The target was a transposase from Macrococcus, and the sequence used may represent a single domain of the protein. The binding site spanned a group of strands and a neighbouring helix, and the binder was a nanobody (VHH) of 126 residues.

Target sequence: MYLKPGILYDKNEDIICEILRIKNNMFQIIKFSKGRKIWACGMNEHETKRFKRMNKLFYKDELQRMNANG

Starting nanobody: DVQLVESGGGLVQAGGSLRVSCAASGRTFSSYAMGWFRQAPGKEREFVAAISSSGGSTYYADSVKGRFTISRDSAKNTVYLQMNSLKPEDTAVYYCAAQFSSDYSGLRDEFFYLYWGQGTQVTVSS

Structure prediction before any mutation:
Amino acid sequence: MYLKPGILYDKNEDIICEILRIKNNMFQIIKFSKGRKIWACGMNEHETKRFKRMNKLFYKDELQRMNANG
Amino acid sequence: DVQLVESGGGLVQAGGSLRVSCAASGRTFSSYAMGWFRQAPGKEREFVAAISSSGGSTYYADSVKGRFTISRDSAKNTVYLQMNSLKPEDTAVYYCAAQFSSDYSGLRDEFFYLYWGQGTQVTVSS
């Protein structure tokens, strides 16, 4: 799976964070919590994929495919 | 990828001191901010301390301020947590973790930490 900028959701379709591309191989993650944005940056593609997998986060189209199969 | 291994945990009497260490191996330690978290039995894991990638900024949970000191040694790829004036309430498994730079709220939020150690047990007896 390759990364793209966009909103990430959990399995319940709740919005968890947003991925932004800052440079070709540098990403920022913005988390939405209690009406505030918290961020980290400097992640490369490999690290961002790891982050997405570790936190069980999905793009909207991934969730739609999972739900259609399920 | 980075592997993190904690060491230095053990049994210590209340009021005592203990230093836990986190050795990083693999690629580029200097790019990561480092944090310590702890988890007591039956509780959620909580933030303890963090240090910026440069070592210029340190952050602590209110419960440990003035008693615990986080530091890093870039030559040894190691992060330390010096724990003084230990209390039974400090008993927990202590985890070392790594993330890229973020604001203060991100540094205390385990959500942003990419790599985690297996933990080291610290037990403080009364």

Residues were numbered sequentially along each chain, without an antibody numbering scheme. All structures and effects described here came from computation, and none was measured experimentally.

The starting design engaged the site mainly through CDR3. On the strand side, binder D109 formed a salt bridge with target K31, binder S105 rested on target I38, and binder F112 lay against target I29, K31, I38, W39 and A40. Binder F111 reached from target I16, C17 and K31 across to F51 and N55 in the helix. Binder F100 covered target G42, M43 and E47, while binder L114 and Y115 ran along the helix near target R50. Outside CDR3, binder D1 in the framework and Y32 in CDR1 made hydrogen bonds to target H46 and E47, respectively.

Each variant carried one or more swaps in the binder and was compared with the parent, meaning the best design at that point. Swaps lay in CDR3 unless otherwise stated.

With S102->M + S105->G + F112->Y, predicted binding was weaker. Binder S102 had only grazed target W39 and A40, whereas S105 and F112 had rested against the target's strands. The variant could not be placed reliably, so its contacts were unknown. A new hydroxyl among largely nonpolar neighbours may have been costly, but so may the larger methionine or the flexible glycine.

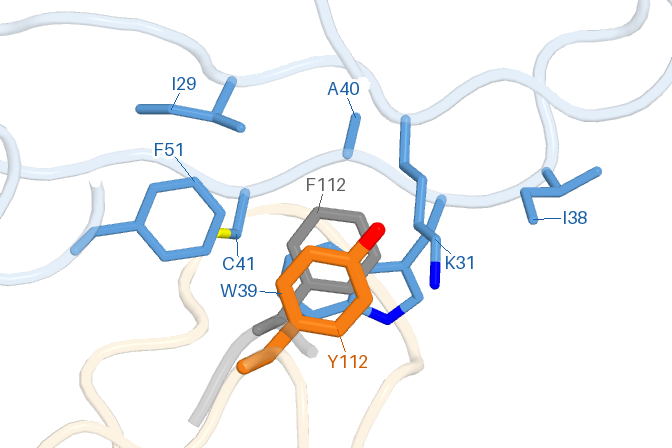
The binder swap F112->Y near target I29, K31, I38, W39 and A40, with the old side chain in gray, the new one in orange and target residues in blue. Dashes in these pictures mark polar contacts in a single prediction; the discussion ignores those that don't recur across predictions.

L114->I improved predicted binding, and this variant became the parent. Leucine had contacted target M43, E47 and F51; isoleucine contacted E47, R50 and F51 and retained the backbone hydrogen bond to R50. The two side chains are equal in size, but isoleucine branches closer to the backbone, which may have suited the helix surface in this version of the loop.

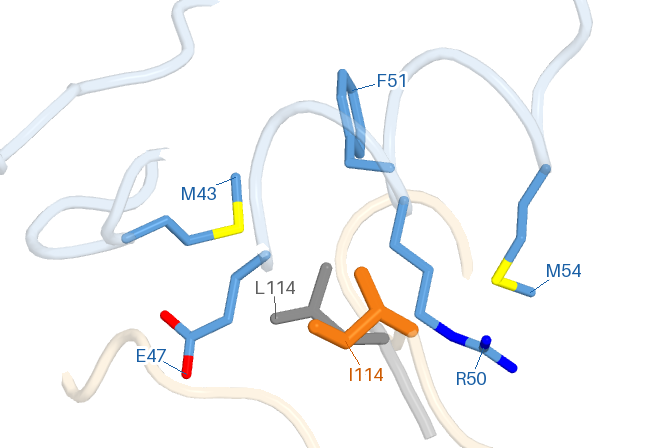
Binder L114->I beside target M43, E47, R50 and F51.

Y115->W was predicted to boost binding and was carried forward. Both rings lay against target R50, and the only contact change was that binder F112 lost touch with target I29. The contacts did not explain the gain, although an indole generally offers arginine a broader face for stacking and cation–π attraction.

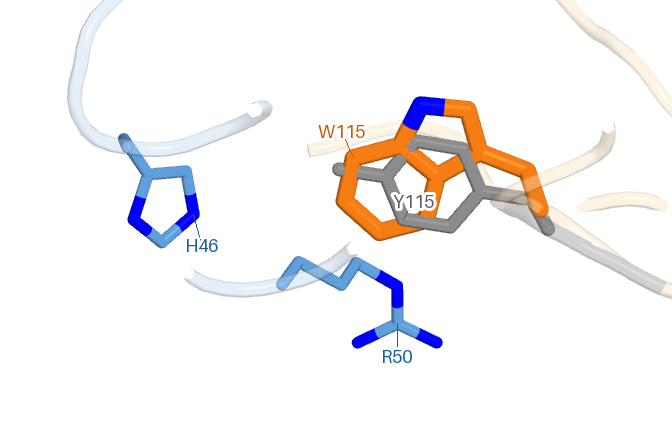
Binder Y115->W with target H46 and R50.

F100->A + S105->E + F112->I gave a predicted gain, and all three swaps entered the parent. The nanobody shifted on the site. Alanine kept contact with target M43 and E47 but not G42. Glutamate found no stable partner, whereas the parent's serine had touched target I38 and hydrogen-bonded to R36. Binder I112 settled against target W39 and C41, giving up the phenylalanine's contacts with K31, I38 and A40.

In the new arrangement, binder D109 gained a hydrogen bond to target W39, and binder I114 gained packing against target R50. Binder Y32 lost its hydrogen bond to target E47, and binder F111 left target C17 and F51. Removing two bulky rings plausibly let the loop seat differently, though no single swap could be credited.

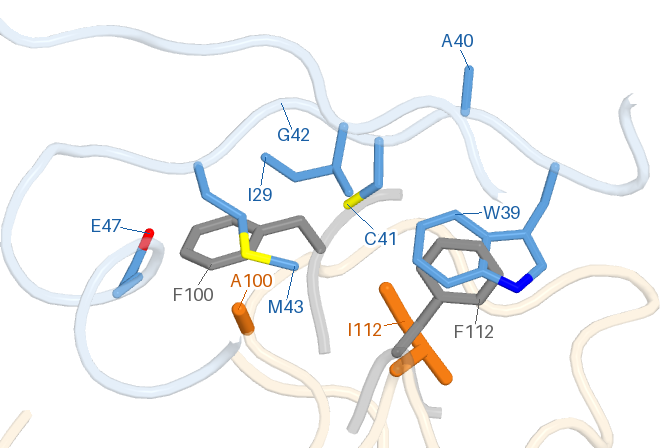
Binder F112->I and F100->A among target W39, A40, C41, G42, M43 and E47.

The predicted effect of D103->V was negative, and the parent was retained. Aspartate had made no lasting contact, and valine only brushed target C41. Binder S101 acquired a hydrogen bond to target E47, while binder A100 lost its contact with that residue. The marginal new contact may have been too little to repay a rearrangement of the loop.

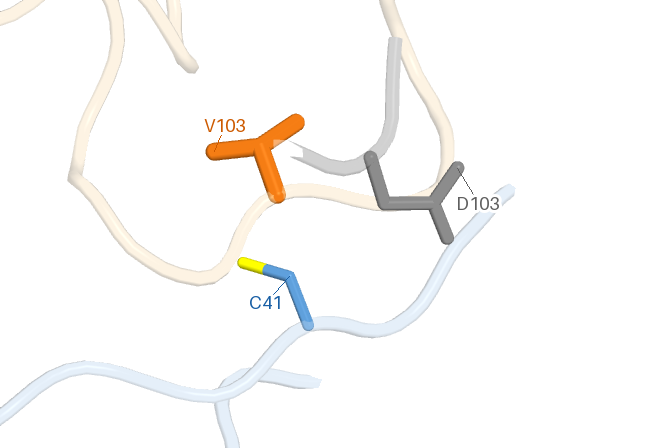
Binder D103->V near target C41.

Predicted binding was stronger after Y104->L, which was kept. Neither tyrosine nor leucine touched the target consistently, so direct contacts offered no explanation. An effect on the conformation of CDR3 was one possibility.

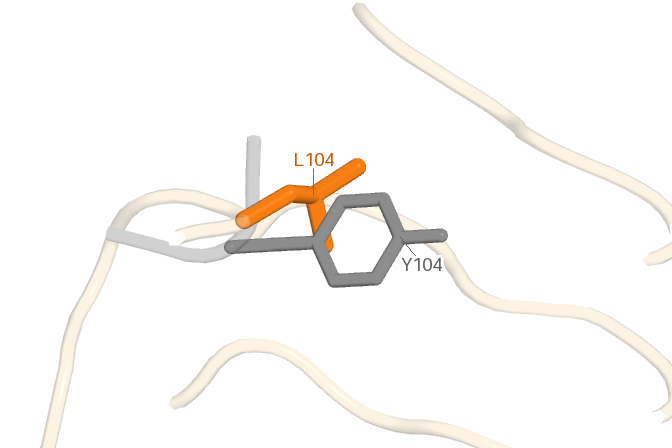
Binder Y104->L, with no target residue close enough to be drawn.

For Y32->F + Q99->S + D103->V, the first of them in CDR1, the predicted effect was positive, and the variant replaced the parent. Binder position 32 lost its faint contact with target E47, and position 99 had no steady partner before or after. Binder V103 now packed against target C41, as did binder S101. A small hydrophobic side chain is a reasonable partner for cysteine, but the same valine had been unfavourable alone in the earlier parent. Its value therefore seemed to depend on the accompanying swaps or on binder L104.

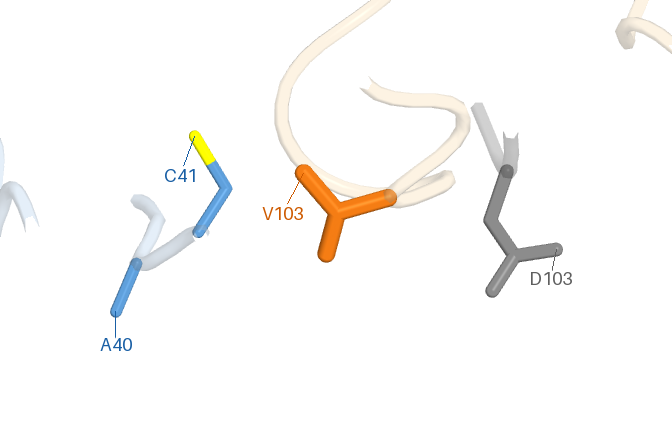
Binder D103->V beside target A40 and C41.

V103->A + I114->R + W115->M caused a large predicted loss. The original residues had contacted target C41 and the helix at E47, R50 and F51, and no dependable model of the new complex emerged. Arginine would have brought positive charge close to target R50, while the other swaps removed nonpolar or aromatic surface. Any of these could have contributed.

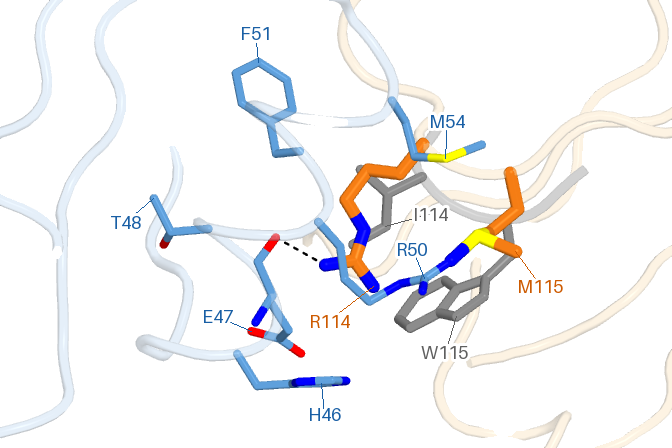
Binder I114->R and W115->M near target H46, E47, R50 and F51.

D109->I sharply reduced predicted binding. Aspartate had formed the salt bridge with target K31 and had both hydrogen-bonded to and rested against target W39. Isoleucine's side chain can make neither polar interaction, and the nanobody's position became uncertain. This single swap suggested that the carboxylate was an anchor on the strand side.

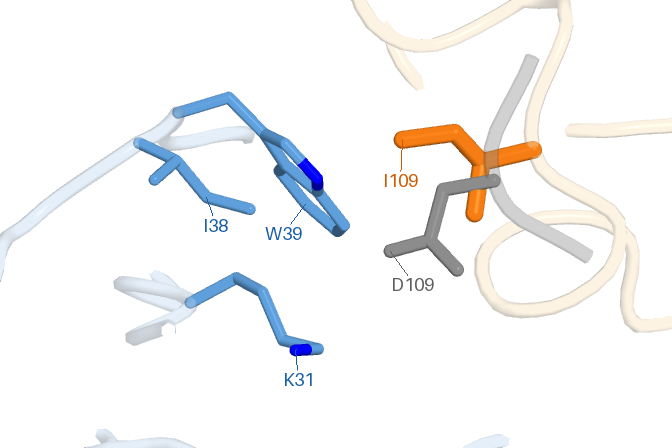
Binder D109->I with target K31, I38 and W39.

The variant A100->V + E105->W + I114->F had much weaker predicted binding. In the parent, binder A100 lay against target E47, binder E105 skimmed target I38 and W39, and binder I114 sat on the helix. All three replacements were larger, so crowding was a plausible cause, but there was no reliable structure in which to locate it.

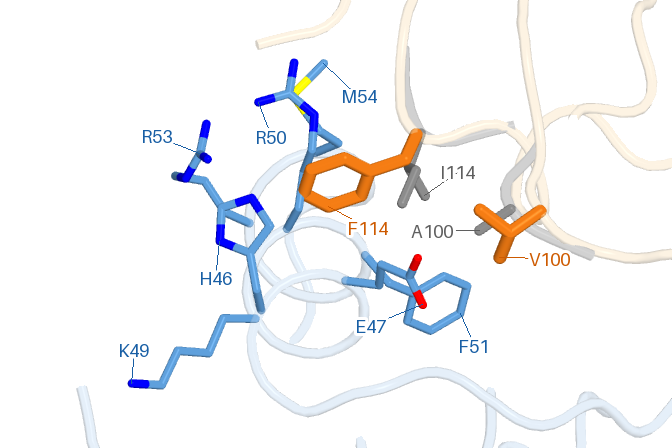
Binder I114->F and A100->V, overlaid on the parent's pose, near target E47, R50, F51 and M54.

I114->T was predicted to diminish binding greatly. Isoleucine had fitted against target E47, R50 and F51, whereas the threonine variant had no well-defined placement. Threonine keeps the branch near the backbone but is shorter and carries a hydroxyl. Branching alone thus appeared insufficient at a patch formed by an aromatic ring and, presumably, the aliphatic stems of two charged residues.

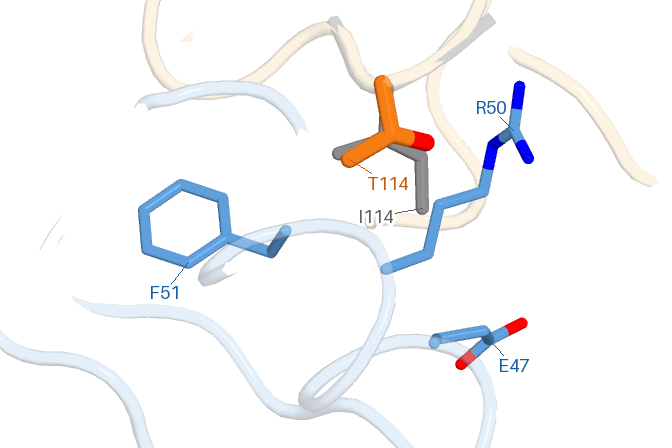
Binder I114->T beside target E47, R50 and F51.

I114->L left predicted binding essentially unchanged, and the parent kept its isoleucine. Leucine reproduced the contacts with target E47, R50 and F51, including the backbone hydrogen bond, and binder D109 additionally touched target I38. The earlier advantage of isoleucine apparently depended on the surrounding loop, which had since changed. Consistent with this, leucine now packed against target R50, as it had not in the starting design.

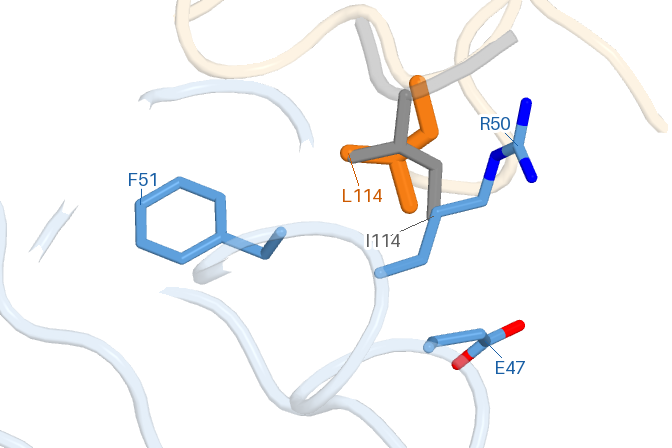
Binder I114->L beside target E47, R50 and F51.

E105->S + I112->F + W115->Y, which restored three starting residues, had a strongly negative predicted effect. Serine, like glutamate, scarcely met the target, and tyrosine still lay on target R50. Phenylalanine spread over target I29, I38, W39 and A40 but left C41. Binder F111 regained target C17 and F51, and binder S102 hydrogen-bonded to the backbone of target C41. However, binder S101 lost its contact with that cysteine, and binder D109 lost both its hydrogen bond and its packing with target W39.

The added contacts evidently did not compensate. The bond between binder D109 and target W39 had appeared when I112 was introduced and vanished when it was removed, suggesting a link, although the swap was never made alone. Loss of the tryptophan may also have mattered.

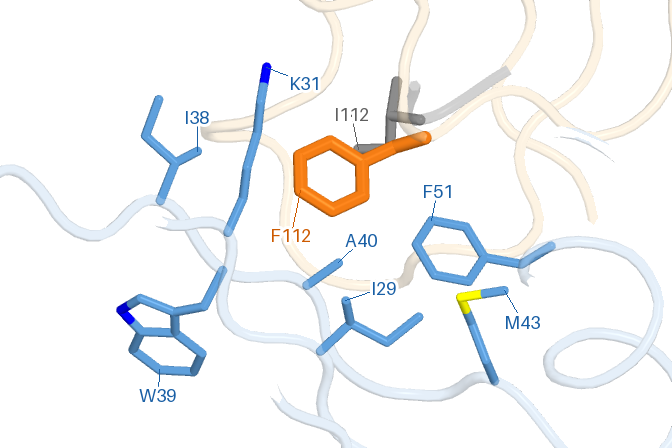
Binder I112->F among target I29, K31, I38, W39 and A40.

A large predicted loss followed I114->H. The contacts of isoleucine with target E47, R50 and F51 gave way to an interface that could not be modelled with confidence. Histidine's flat, polar ring was probably a poor substitute for an aliphatic side chain there.

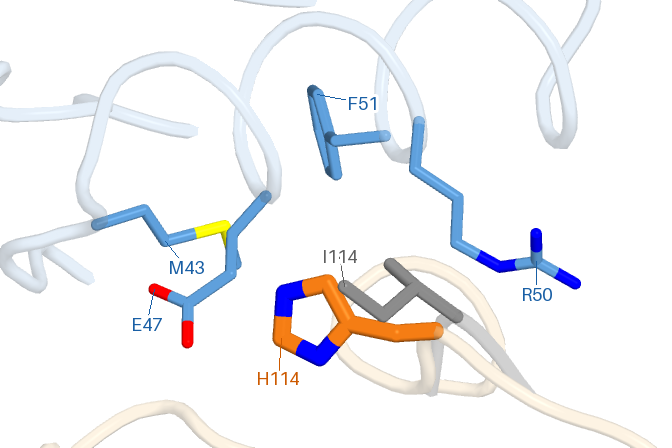
Binder I114->H, overlaid on the parent's pose, with target M43, E47, R50 and F51.

With I114->F alone, predicted binding was far weaker. No trustworthy arrangement replaced the parent's packing on the target helix. Because phenylalanine is hydrophobic, the result pointed to a limit on size or shape. This swap might also have been enough to account for the loss in the earlier triple variant that contained it.

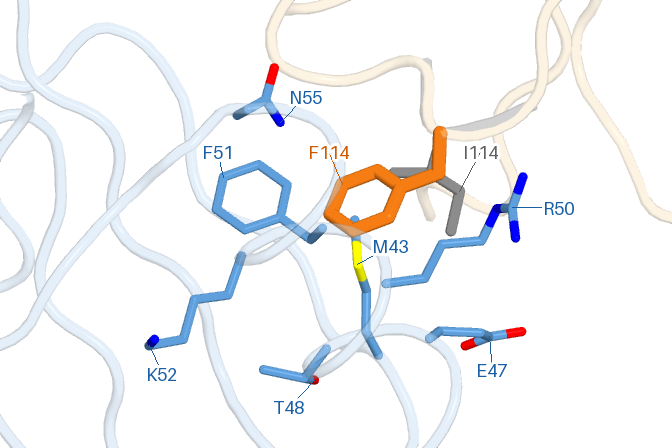
Binder I114->F, overlaid on the parent's pose, near target M43, E47, R50, F51 and N55.

G106->L markedly reduced predicted binding. Glycine had made only glancing contact with target W39, yet the leucine variant could not be positioned reliably. Glycine may have been needed to leave room beside that ring or to permit a backbone turn that other residues resist.

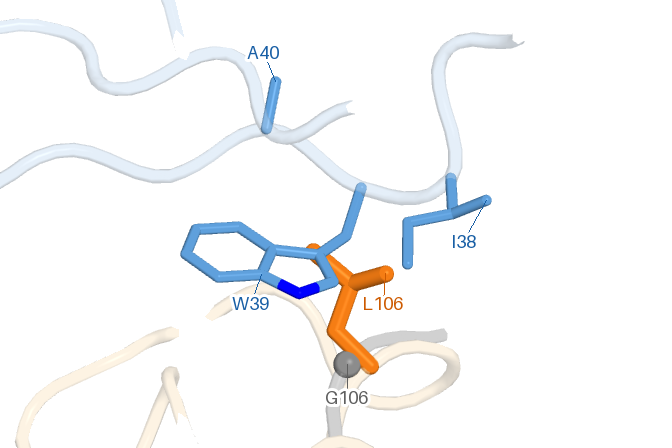
Binder G106->L, overlaid on the parent's pose, beside target I38, W39 and A40.

Predicted binding was reduced by I114->V. Valine preserved the backbone hydrogen bond to target R50 and the contact with F51, but no longer packed against E47 or R50. Being one carbon shorter, it seemed to underfill the patch. The loss was smaller than with the similarly shaped threonine, supporting a preference for nonpolar character.

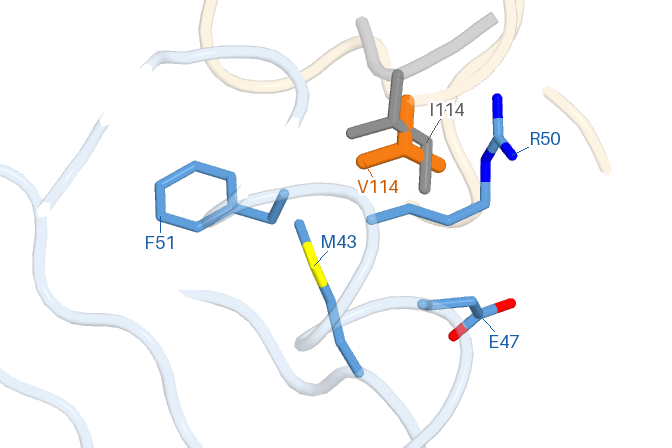
Binder I114->V with target M43, E47, R50 and F51.

G106->L + F111->V + I114->P was predicted to diminish binding severely, and the new contacts could not be established. Binder F111 had lain against target I16, K31 and N55, with a backbone hydrogen bond to N55, and valine would have offered less surface. Proline restricts the backbone and lacks an amide hydrogen, so it might have disrupted the bond to target R50. Since G106->L had caused a large predicted loss by itself, the cost of the other two swaps remained unknown.

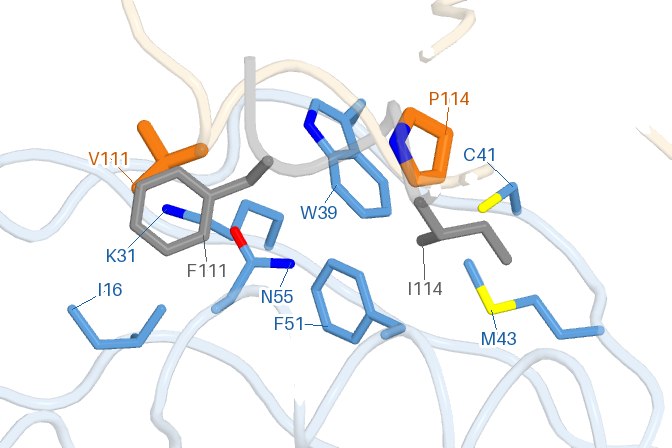
Binder F111->V and I114->P near target I16, K31, M43, F51 and N55.

G106->F made predicted binding much weaker. The ring packed against target W39, which glycine had hardly reached, and binder W115 gained contact with target E47, but binder V103 came away from target C41. Together with the leucine result, this suggested that bulk at binder position 106 disturbed the loop even when the side chain found a partner.

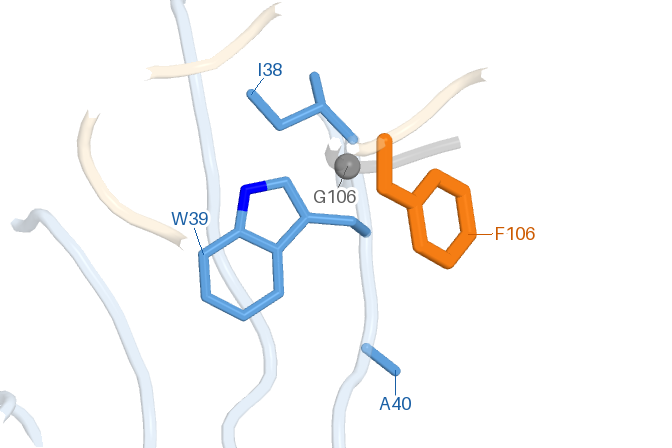
Binder G106->F beside target I38, W39 and A40.

The best design overall combined Y32->F + Q99->S + F100->A + D103->V + Y104->L + S105->E + F112->I + L114->I + Y115->W. Its predicted binding was far stronger than that of the starting nanobody, and its interface was modelled with confidence.

Final nanobody: DVQLVESGGGLVQAGGSLRVSCAASGRTFSSFAMGWFRQAPGKEREFVAAISSSGGSTYYADSVKGRFTISRDSAKNTVYLQMNSLKPEDTAVYYCAASASSVLEGLRDEFIYIWWGQGTQVTVSS

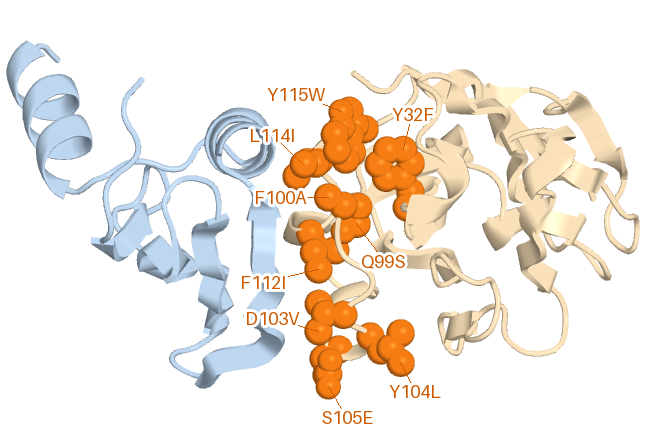
The final complex, with the target in pale blue, the binder in pale orange and side chains that differ from the start as orange spheres.

Taken together, the predictions favoured a CDR3 that held both the strands and the helix. On the strands, they favoured aspartate at binder position 109, paired with target K31 and W39. On the helix, they favoured isoleucine or leucine at binder position 114, against target E47, R50 and F51 and with a backbone hydrogen bond to R50, followed by tryptophan at 115 on the same arginine. Binder D1 added a salt bridge to that arginine in the final model.

Other preferences rested on combined swaps and were less certain: binder F111 against target I16, K31 and N55, binder I112 against target W39 and C41, binder A100 beside target E47, and binder S101 and V103 on target C41, with the valine favoured only in its later context. Leucine was preferred to tyrosine at binder position 104 despite having no steady contact. The changes to avoid in the binder, according to the predictions, were a hydrophobic replacement for D109, a bulky residue in place of G106, and a shorter, polar or aromatic side chain at position 114.